The target is an HdeA/HdeB family protein from an unclassified Bosea, with the sequence: MPSSADRRSLPLAFAFLAALSASDLSPVAAQPAPSKRNWADEKCVRYGRGWSEALKRFGQAGLGPQFLARHDAFLASGCSGAHDVCARSAEELKMANIMVIVAMNAGMASTFPPFACPK

The starting binder is a nanobody (VHH), numbered sequentially along its chain: QVQLQESGGGLVQAGGSLRLSCAASGRTSSIGIMGWFRQAPGKEREFVATVLWGEGIIVYADFVKGRFTLSRDNAKNMVYLQMNSLKPEDTAVYYCGAVVWISESGGTKLKDYWGQGTQVTVSS

Folding the sequences together gives this model.
């Protein structure tokens, strides 16, 4: 019988520190959180998670192949690639606005998402 | 070319209520998102609540927890934030913000506009 319990992924609010031994003698108190030094990478992780959740919630109907492909390229670049994901259809504009809200709610600027239509 | 004007801030005791208003003027036809952000002293500006203008979908920050309600008047290009059960940690400058789709010679892009802010102070 399939177990349904382990398909629920929880949002990872913070790393679980139980991996550190209570008797550790070494530099336990001085370790910086590596993810804080990579805020740009953390933004892209949050944004990409939000993109996946938005696609599940709102579906892909009306999202053109070029819109999806350029957004995938942005994510694959670590969110540092070109801002050329052009939203033209009503569903693409809706998804773009959703993703701007998602970004801002996760601590990013409104201009972090890659939506722009080149000339 | 969007101007935003906030009003409704003030001093209130913990547990009290305030209603913030924001009027958008200028070239408002391309607003995609409008809503509220806040900035406490020594902190970065943070998301509070916004509406997707076309769809009317409202999104709240987690810390709101039902205490604040965003509403809008499309005909007047207004958004409102009803803030109930206010706490001292809600003390901040509240900014109205709008995200607008701009057509320029280099194509279409997003630009954000901000009001001057309205002070909310919640005393214990």
């Amino acid at each position: 019988m399939p177990s349904s319990a382990d398909r629920r992924s929880l949002p990872l609010a913070f790393a679980f520190l139980a991996a550190l031994s209570a008797s550790d003698l070494s530099p336990v108190a001085a370790q910086p959180a590596p993810s804080k030094r990579n805020w740009a990478d953390e933004k892209c992780v949050r944004y990409g998670r939000g993109w996946s959740e938005a696609l599940k919630r709102f579906g892909q109907a009306g999202l053109g192949p070029q819109f999806l492909a350029r957004h995938d390229a942005f994510l694959a670049s670590g969110c540092s690639g070109a801002h050329d994901v052009c939203a033209r259809s009503a569903e693409e504009l809706k998804m773009a606005n959703i993703m701007v809200i998602v970004a801002m709610n996760a601590g990013m600027a409104s201009t972090f998402p890659p939506f722009a239509c080149p000339k | 070319q969007v101007q935003l004007q906030e009003s409704g801030g003030g001093l209130v005791q913990a547990g009290g209520s305030l209603r913030l208003s924001c009027a958008a003027s200028g070239r408002t036809s391309s607003i995609g998102i409008m809503g509220w952000f806040r900035q406490a002293p020594g902190k970065e500006r943070e998301f509070v609540a916004t509406v997707l203008w076309g769809e009317g979908i409202i999104v709240y920050a987690d810390f709101v927890k039902g205490r604040f309600t965003l509403s809008r008047d499309n005909a007047k290009n207004m958004v409102y934030l009803q803030m109930n059960s206010l706490k001292p940690e809600d003390t901040a400058v509240y900014y109205c913000g709008a995200v607008v789709w701009i057509s320029e010679s280099g194509g279409t892009k997003l630009k954000d506009y901000w009001g001057q802010g309205t002070q909310v102070t919640v005393s214990s």

All structures and binding effects described here come from computation, not from measurement.

## Step 1: G107P

Predicted binding strength for the G107P variant is far lower than for the starting design, which remains the incumbent. Gly107, in the binder's CDR3, only grazes the target's C-terminal residues Cys117, Pro118 and Lys119. Proline rests more fully against Cys117 and Lys119, but the binder shifts, and its Val99 loses contact with target Met104. Proline restricts the backbone where glycine leaves it free, so the loop may be unable to keep the shape that seats the rest of CDR3.

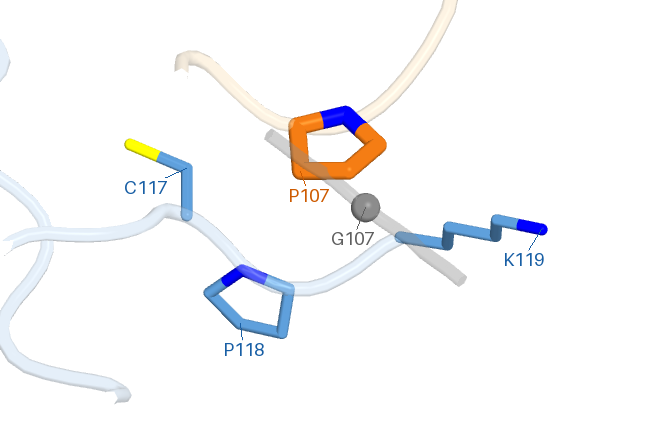
G107P is shown beside target Cys117, Pro118 and Lys119, with the old side chain in gray, the new one in orange and target residues in blue. Only one of the repeated predictions is pictured each time, with dashes for its possible hydrogen bonds; a bond that most other predictions lack is treated as absent in the text.

## Step 2: W101F and G106Y

Together, the CDR3 mutations W101F and G106Y sharply lower predicted affinity, and neither is kept. In the incumbent, binder Trp101 lies against target Leu93, Ala96 and Phe115 and forms a hydrogen bond with target Asn97, while binder Gly106 skims the target's last three residues. The variant cannot be placed on the target with confidence, so its contacts are unknown. Phenylalanine lacks the breadth and the hydrogen-bond donor of the indole ring, and tyrosine adds bulk where there was no side chain. Either mutation, or both, could be responsible.

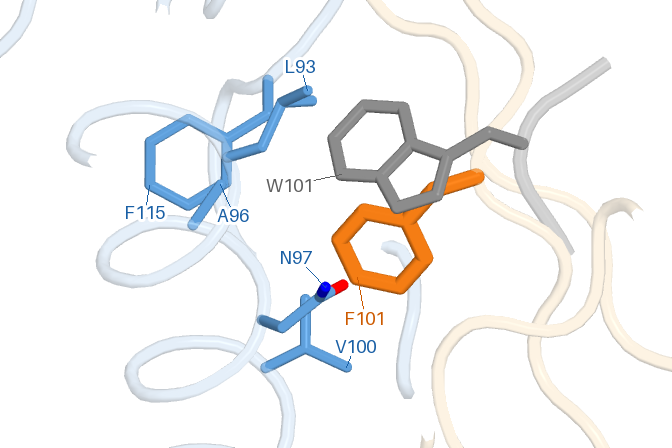
W101F is shown with target Leu93, Ala96, Asn97, Val100 and Phe115, the variant being superimposed on the earlier design's pose.

## Step 3: S105G

The modelled grip of the S105G variant on the target tightens, and it becomes the incumbent. Position 105 of the binder's CDR3 makes only glancing contact with target Lys119, whether it holds serine or glycine, so the contacts do not explain the gain. One possibility is that a more flexible backbone lets the loop turn with less strain.

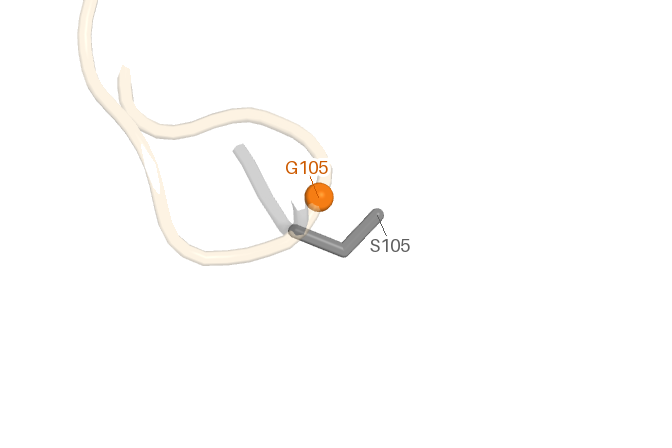
S105G is shown with the old binder superimposed on the new pose and no target residue near enough to be drawn.

## Step 4: T108A

The binder carrying T108A is predicted to underperform the incumbent in binding the target, and the mutation is dropped. Thr108, in CDR3, forms a backbone-to-backbone hydrogen bond with target Cys117. Alanine preserves this bond and also packs against Cys117, but elsewhere binder Val99 parts from target Ser110. The cost may therefore be indirect: threonine, branched at its β-carbon, favors an extended backbone and may support the loop better than alanine does.

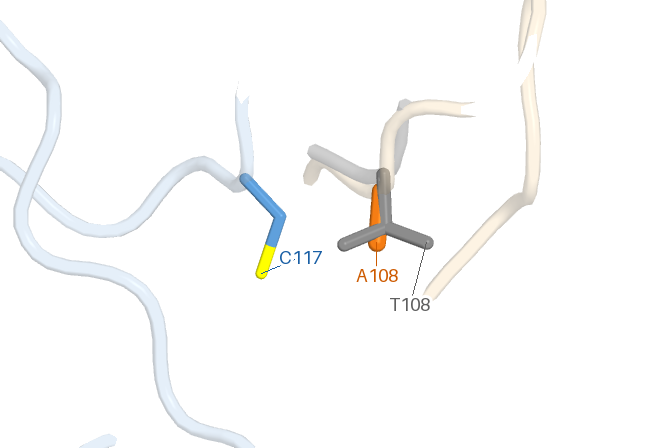
T108A is shown next to target Cys117.

## Step 5: T108I

The T108I variant's computed grip on the target is about as tight as before, so the incumbent retains Thr108. Isoleucine, like alanine, keeps the backbone hydrogen bond and adds packing against target Cys117, but it does so with no loss elsewhere. Taken together, the two substitutions suggest that the threonine hydroxyl is dispensable and that the β-branched shape shared with isoleucine matters more.

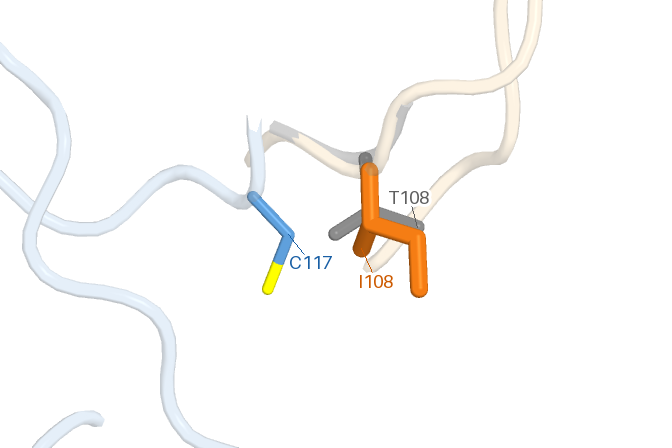
T108I is shown next to target Cys117.

## Step 6: I33V and E55D

Binding strength for the variant with I33V and E55D is predicted to exceed the incumbent's, and both mutations are carried forward with S105G. In the incumbent's CDR1, Ile33 rests on target Ile101; the smaller valine keeps that contact and also meets Asn97 on the same target helix. In CDR2, Glu55 lies against target Lys94, and aspartate maintains the contact while adding a salt bridge to the lysine. Each mutation removes one carbon while preserving chemical character, which may allow a closer fit. Because they arrive together, neither can be credited alone.

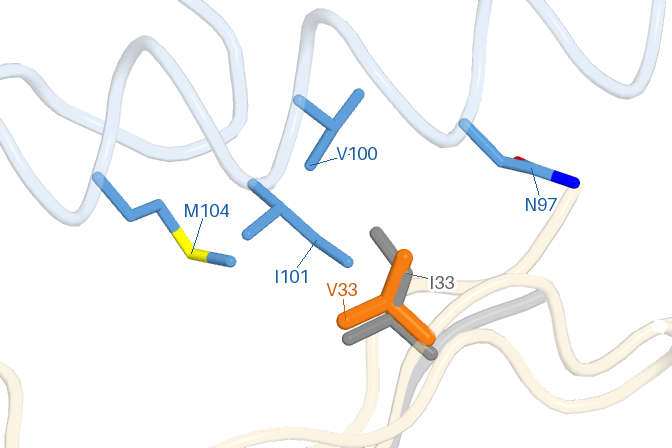
I33V is shown among target Asn97, Val100, Ile101 and Met104.

## Step 7: V99I

The effect of V99I is a large fall in predicted affinity, and the incumbent stands. Val99, in the binder's CDR3, nestles against target Val100, Met104 and Ser110. Isoleucine holds the first two but loses Ser110. Although binder Thr108 gains packing against target Cys117, binder Trp101 separates from target Leu93, and binder Leu110 from target Phe115. The site appears so closely fitted that one extra carbon disturbs the neighboring hydrophobic contacts.

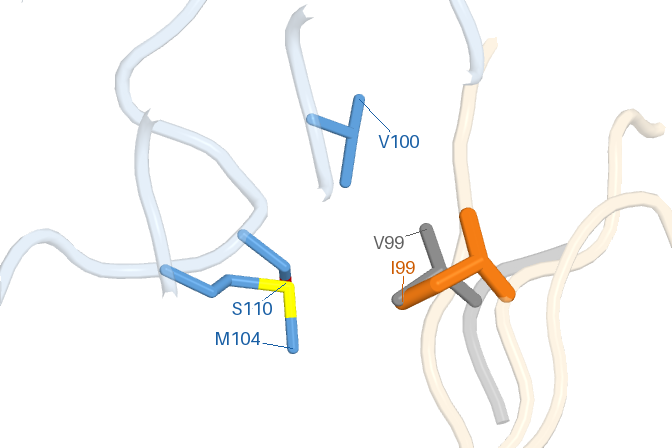
V99I is shown with target Val100, Met104 and Ser110.

## Step 8: V99L

The predicted grip of the V99L variant loosens greatly, and valine stays. Of valine's target partners, Val100, Met104 and Ser110, leucine retains only Val100. The binder moves on the target: its Leu110 trades target Phe115 for Val100, and its framework residue Phe47 loses target Met104. Leucine is hydrophobic like valine but is longer and branches farther from the backbone, which suggests that hydrophobicity cannot substitute for shape here.

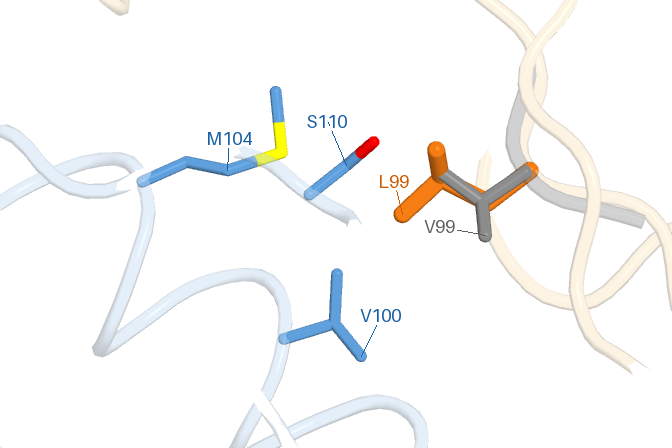
V99L is shown with target Val100, Met104 and Ser110, the old binder being superimposed on the new pose.

## Step 9: V99S

With V99S, the binder is expected to bind less well than the incumbent, which is retained. Serine forms a hydrogen bond with target Ser110 but gives up valine's packing against that residue, Val100 and Met104. Binder Leu110 also loses target Phe115. The new polar interaction apparently does not repay the loss of nonpolar contact in a largely hydrophobic site.

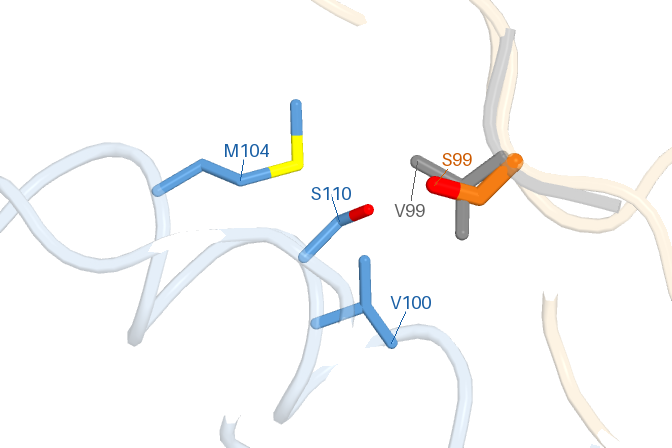
V99S is shown with target Val100, Met104 and Ser110, the old binder being overlaid on the new pose.

## Step 10: V99A

The V99A variant's modelled grip is much looser than the incumbent's, and the mutation is discarded. Where valine sits snugly, alanine scarcely reaches target Val100 and Ser110 and misses Met104 altogether. The binder changes position, and its Phe47 comes away from target Ile101. A lone methyl group probably leaves the site underfilled, and it cannot offer the hydrogen bond that may soften the loss with serine.

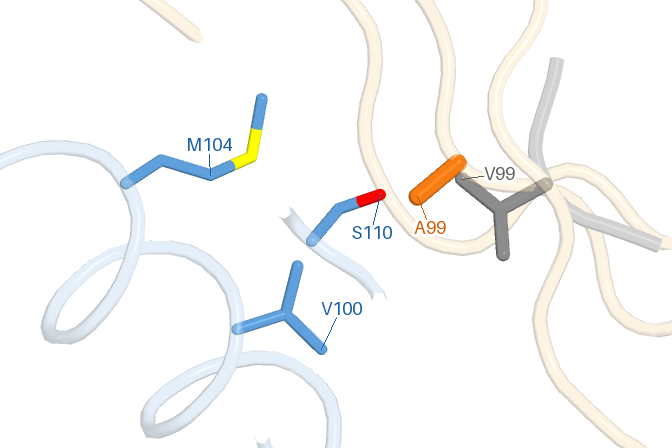
V99A is shown with target Val100, Met104 and Ser110.

## Step 11: V33L

Computed binding strength for the V33L variant is far below that of the incumbent, so Val33 remains. Leucine at this CDR1 position keeps target Ile101 but exchanges Asn97 for Val100. Binder Trp114 gains contact with target Met104, while binder Phe47 and Val99 both lose it, and Val99 also loses target Ser110. The longer side chain seems to intrude on the stretch of helix that Val99 engages, rearranging the packing around Met104.

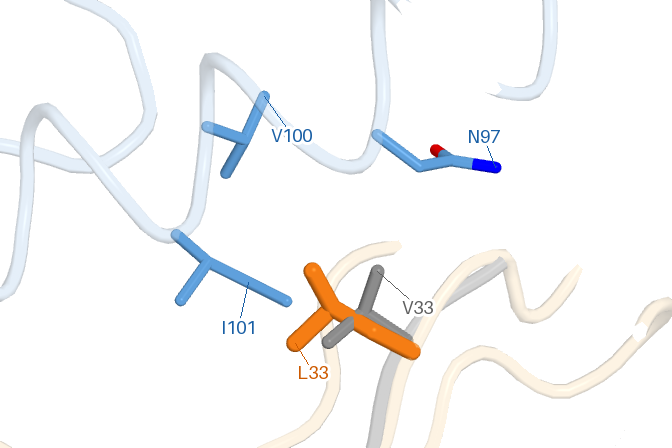
V33L is shown with target Asn97, Val100 and Ile101, the old binder being superimposed on the new pose.

## Step 12: G106P

Introducing G106P lowers predicted affinity, and the incumbent is unchanged. Gly106 in CDR3 only brushes target Pro118 and Lys119, whereas proline makes firmer contact with Lys119. These contacts do not account for the decline. The proline ring may constrain a glycine-rich turn that benefits from flexibility.

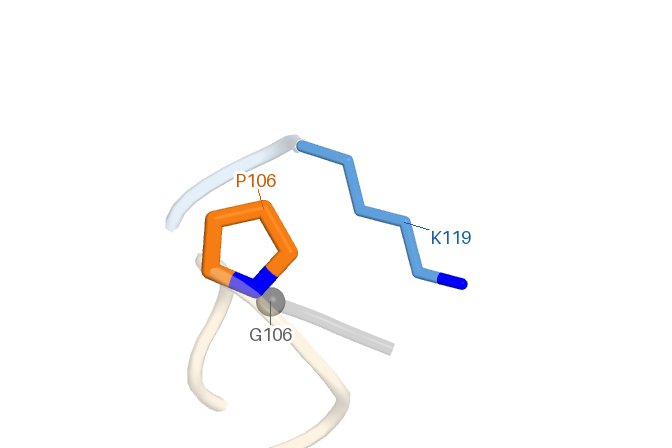
G106P is shown beside target Lys119.

## Step 13: G54K

The grip of the G54K variant is predicted to tighten, and the mutation joins S105G, I33V and E55D in a new incumbent. Neither glycine nor lysine at this CDR2 position makes a persistent contact with the target, so no direct interaction explains the improvement. An effect on loop conformation or overall charge is possible but remains conjecture.

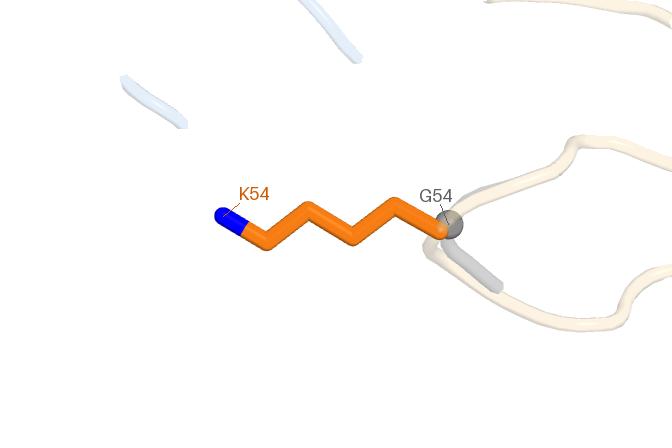
G54K is shown with no target residue close enough to be drawn.

## Step 14: L52F

The binder carrying L52F falls far short of the incumbent in predicted binding, and leucine is kept. Leu52, in CDR2, lies against Asn97, Ile98 and Ile101 of the target helix. With phenylalanine, no reliable bound arrangement emerges, so there are no new contacts to compare. A plausible inference is that the rigid aromatic ring is too large for the space that leucine occupies.

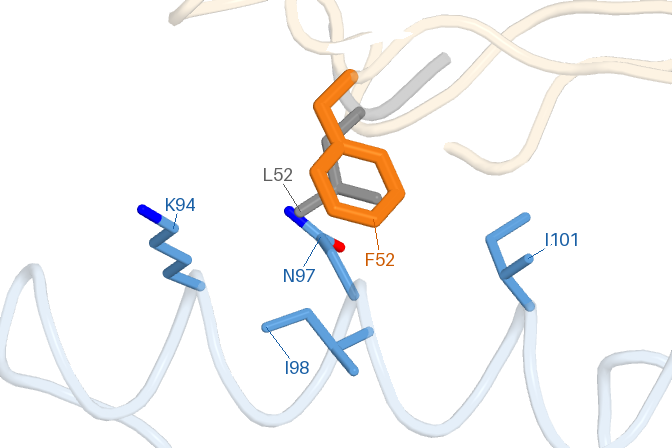
L52F is shown with target Lys94, Asn97, Ile98 and Ile101.

## Step 15: V33Y and G107P

With V33Y and G107P together, the computed grip is far looser than before, and both are rejected. In CDR1, tyrosine keeps target Ile101, leaves Asn97 and extends to Val100 and Met104. In CDR3, proline presses against target Cys117, Pro118 and Lys119, which glycine only grazes. Binder Trp101 gains packing against target Asn97, and binder Leu110 against target Val100, but binder Val99 loses its hold on target Val100, Met104 and Ser110. Tyrosine may be displacing Val99, although G107P alone is already very unfavorable in step 1, so tyrosine's share of the loss is uncertain.

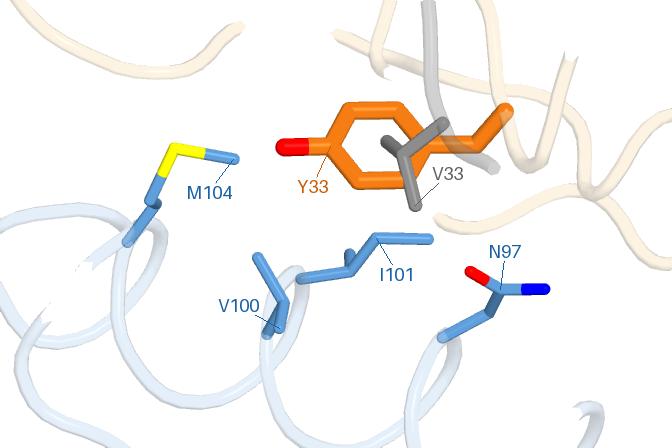
V33Y is shown among target Asn97, Val100, Ile101 and Met104.

## Step 16: I57L

Predicted binding strength for the I57L variant is roughly level with that of the incumbent, which keeps Ile57. Both side chains, at this position in CDR2, lean on target Phe58. The aromatic ring appears to accept either aliphatic partner, with little regard for where it branches.

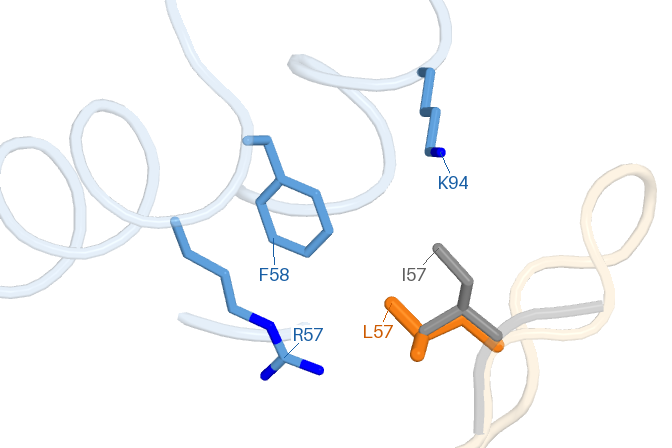
I57L is shown with target Arg57, Phe58 and Lys94.

## Step 17: V51L and V99L

Combining V51L with V99L greatly lowers expected affinity, and neither is adopted. Binder Val51, in CDR2, has a marginal contact with target Ile101 that leucine does not sustain. Binder Leu99 keeps target Val100 and Met104 but loses Ser110. Elsewhere, binder Thr108, Leu110 and Trp114 gain packing against target Cys117, Val100 and Met104, respectively, while binder Phe47, Val59 and Trp101 lose target Met104, Ile101 and Leu93, respectively. Given step 8, V99L could suffice to explain the decline; the effect of V51L alone is unknown.

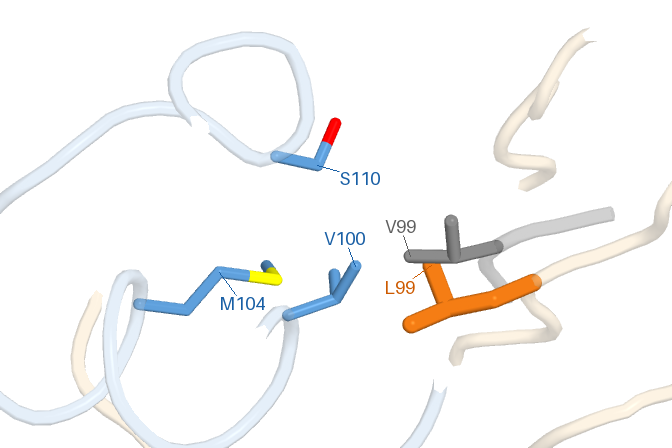
V99L is shown with target Val100, Met104 and Ser110.

## The resulting design and the target's preferences

The best design overall carries I33V, G54K, E55D and S105G. It is predicted to bind far better than the starting nanobody, through a confidently modelled interface, and its sequence is: QVQLQESGGGLVQAGGSLRLSCAASGRTSSIGVMGWFRQAPGKEREFVATVLWKDGIIVYADFVKGRFTLSRDNAKNMVYLQMNSLKPEDTAVYYCGAVVWISEGGGTKLKDYWGQGTQVTVSS

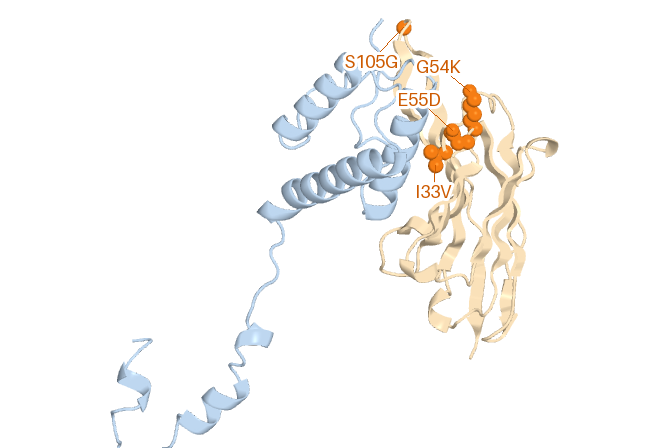
The whole final complex is shown with the target in pale blue, the binder in pale orange and the side chains that differ from the start as orange spheres.

The predictions favor a binder that covers the target's helical surface from Leu93 to Asn105 with closely fitted hydrophobic side chains. Binder Val33, Leu52 and Val59 gather around target Ile101, while framework Phe37 and Phe47 cover target Met104. Binder Trp101 spans target Leu93, Ala96 and Phe115 and hydrogen-bonds to Asn97. Along the target's C-terminal loop, binder Asp112 hydrogen-bonds to target Ser110, binder Leu110 rests on target Phe115, and the backbone of binder Thr108 pairs with that of target Cys117. Several of these positions are never varied alone, so their importance is inferred from the modelled structure.

The clearest predicted preference is for valine at binder position 99, where larger, smaller and polar replacements all fare worse. Position 33 favors valine over leucine, and position 52 leucine over phenylalanine. Aspartate at 55, facing target Lys94, is favored in combination with Val33, although its salt bridge does not persist in the final model. There is more latitude at 57, which accepts isoleucine or leucine, and at 108, which accepts β-branched threonine or isoleucine but does less well with alanine. Lysine at 54 and glycine at 105 are favored for reasons the contacts do not reveal.

The predictions argue against proline at binder positions 106 and 107, and against added bulk facing the target helix. Such mutations often create a new contact, but the modelled complex does better when the existing fit around target Val100, Ile101, Met104 and Ser110 is preserved.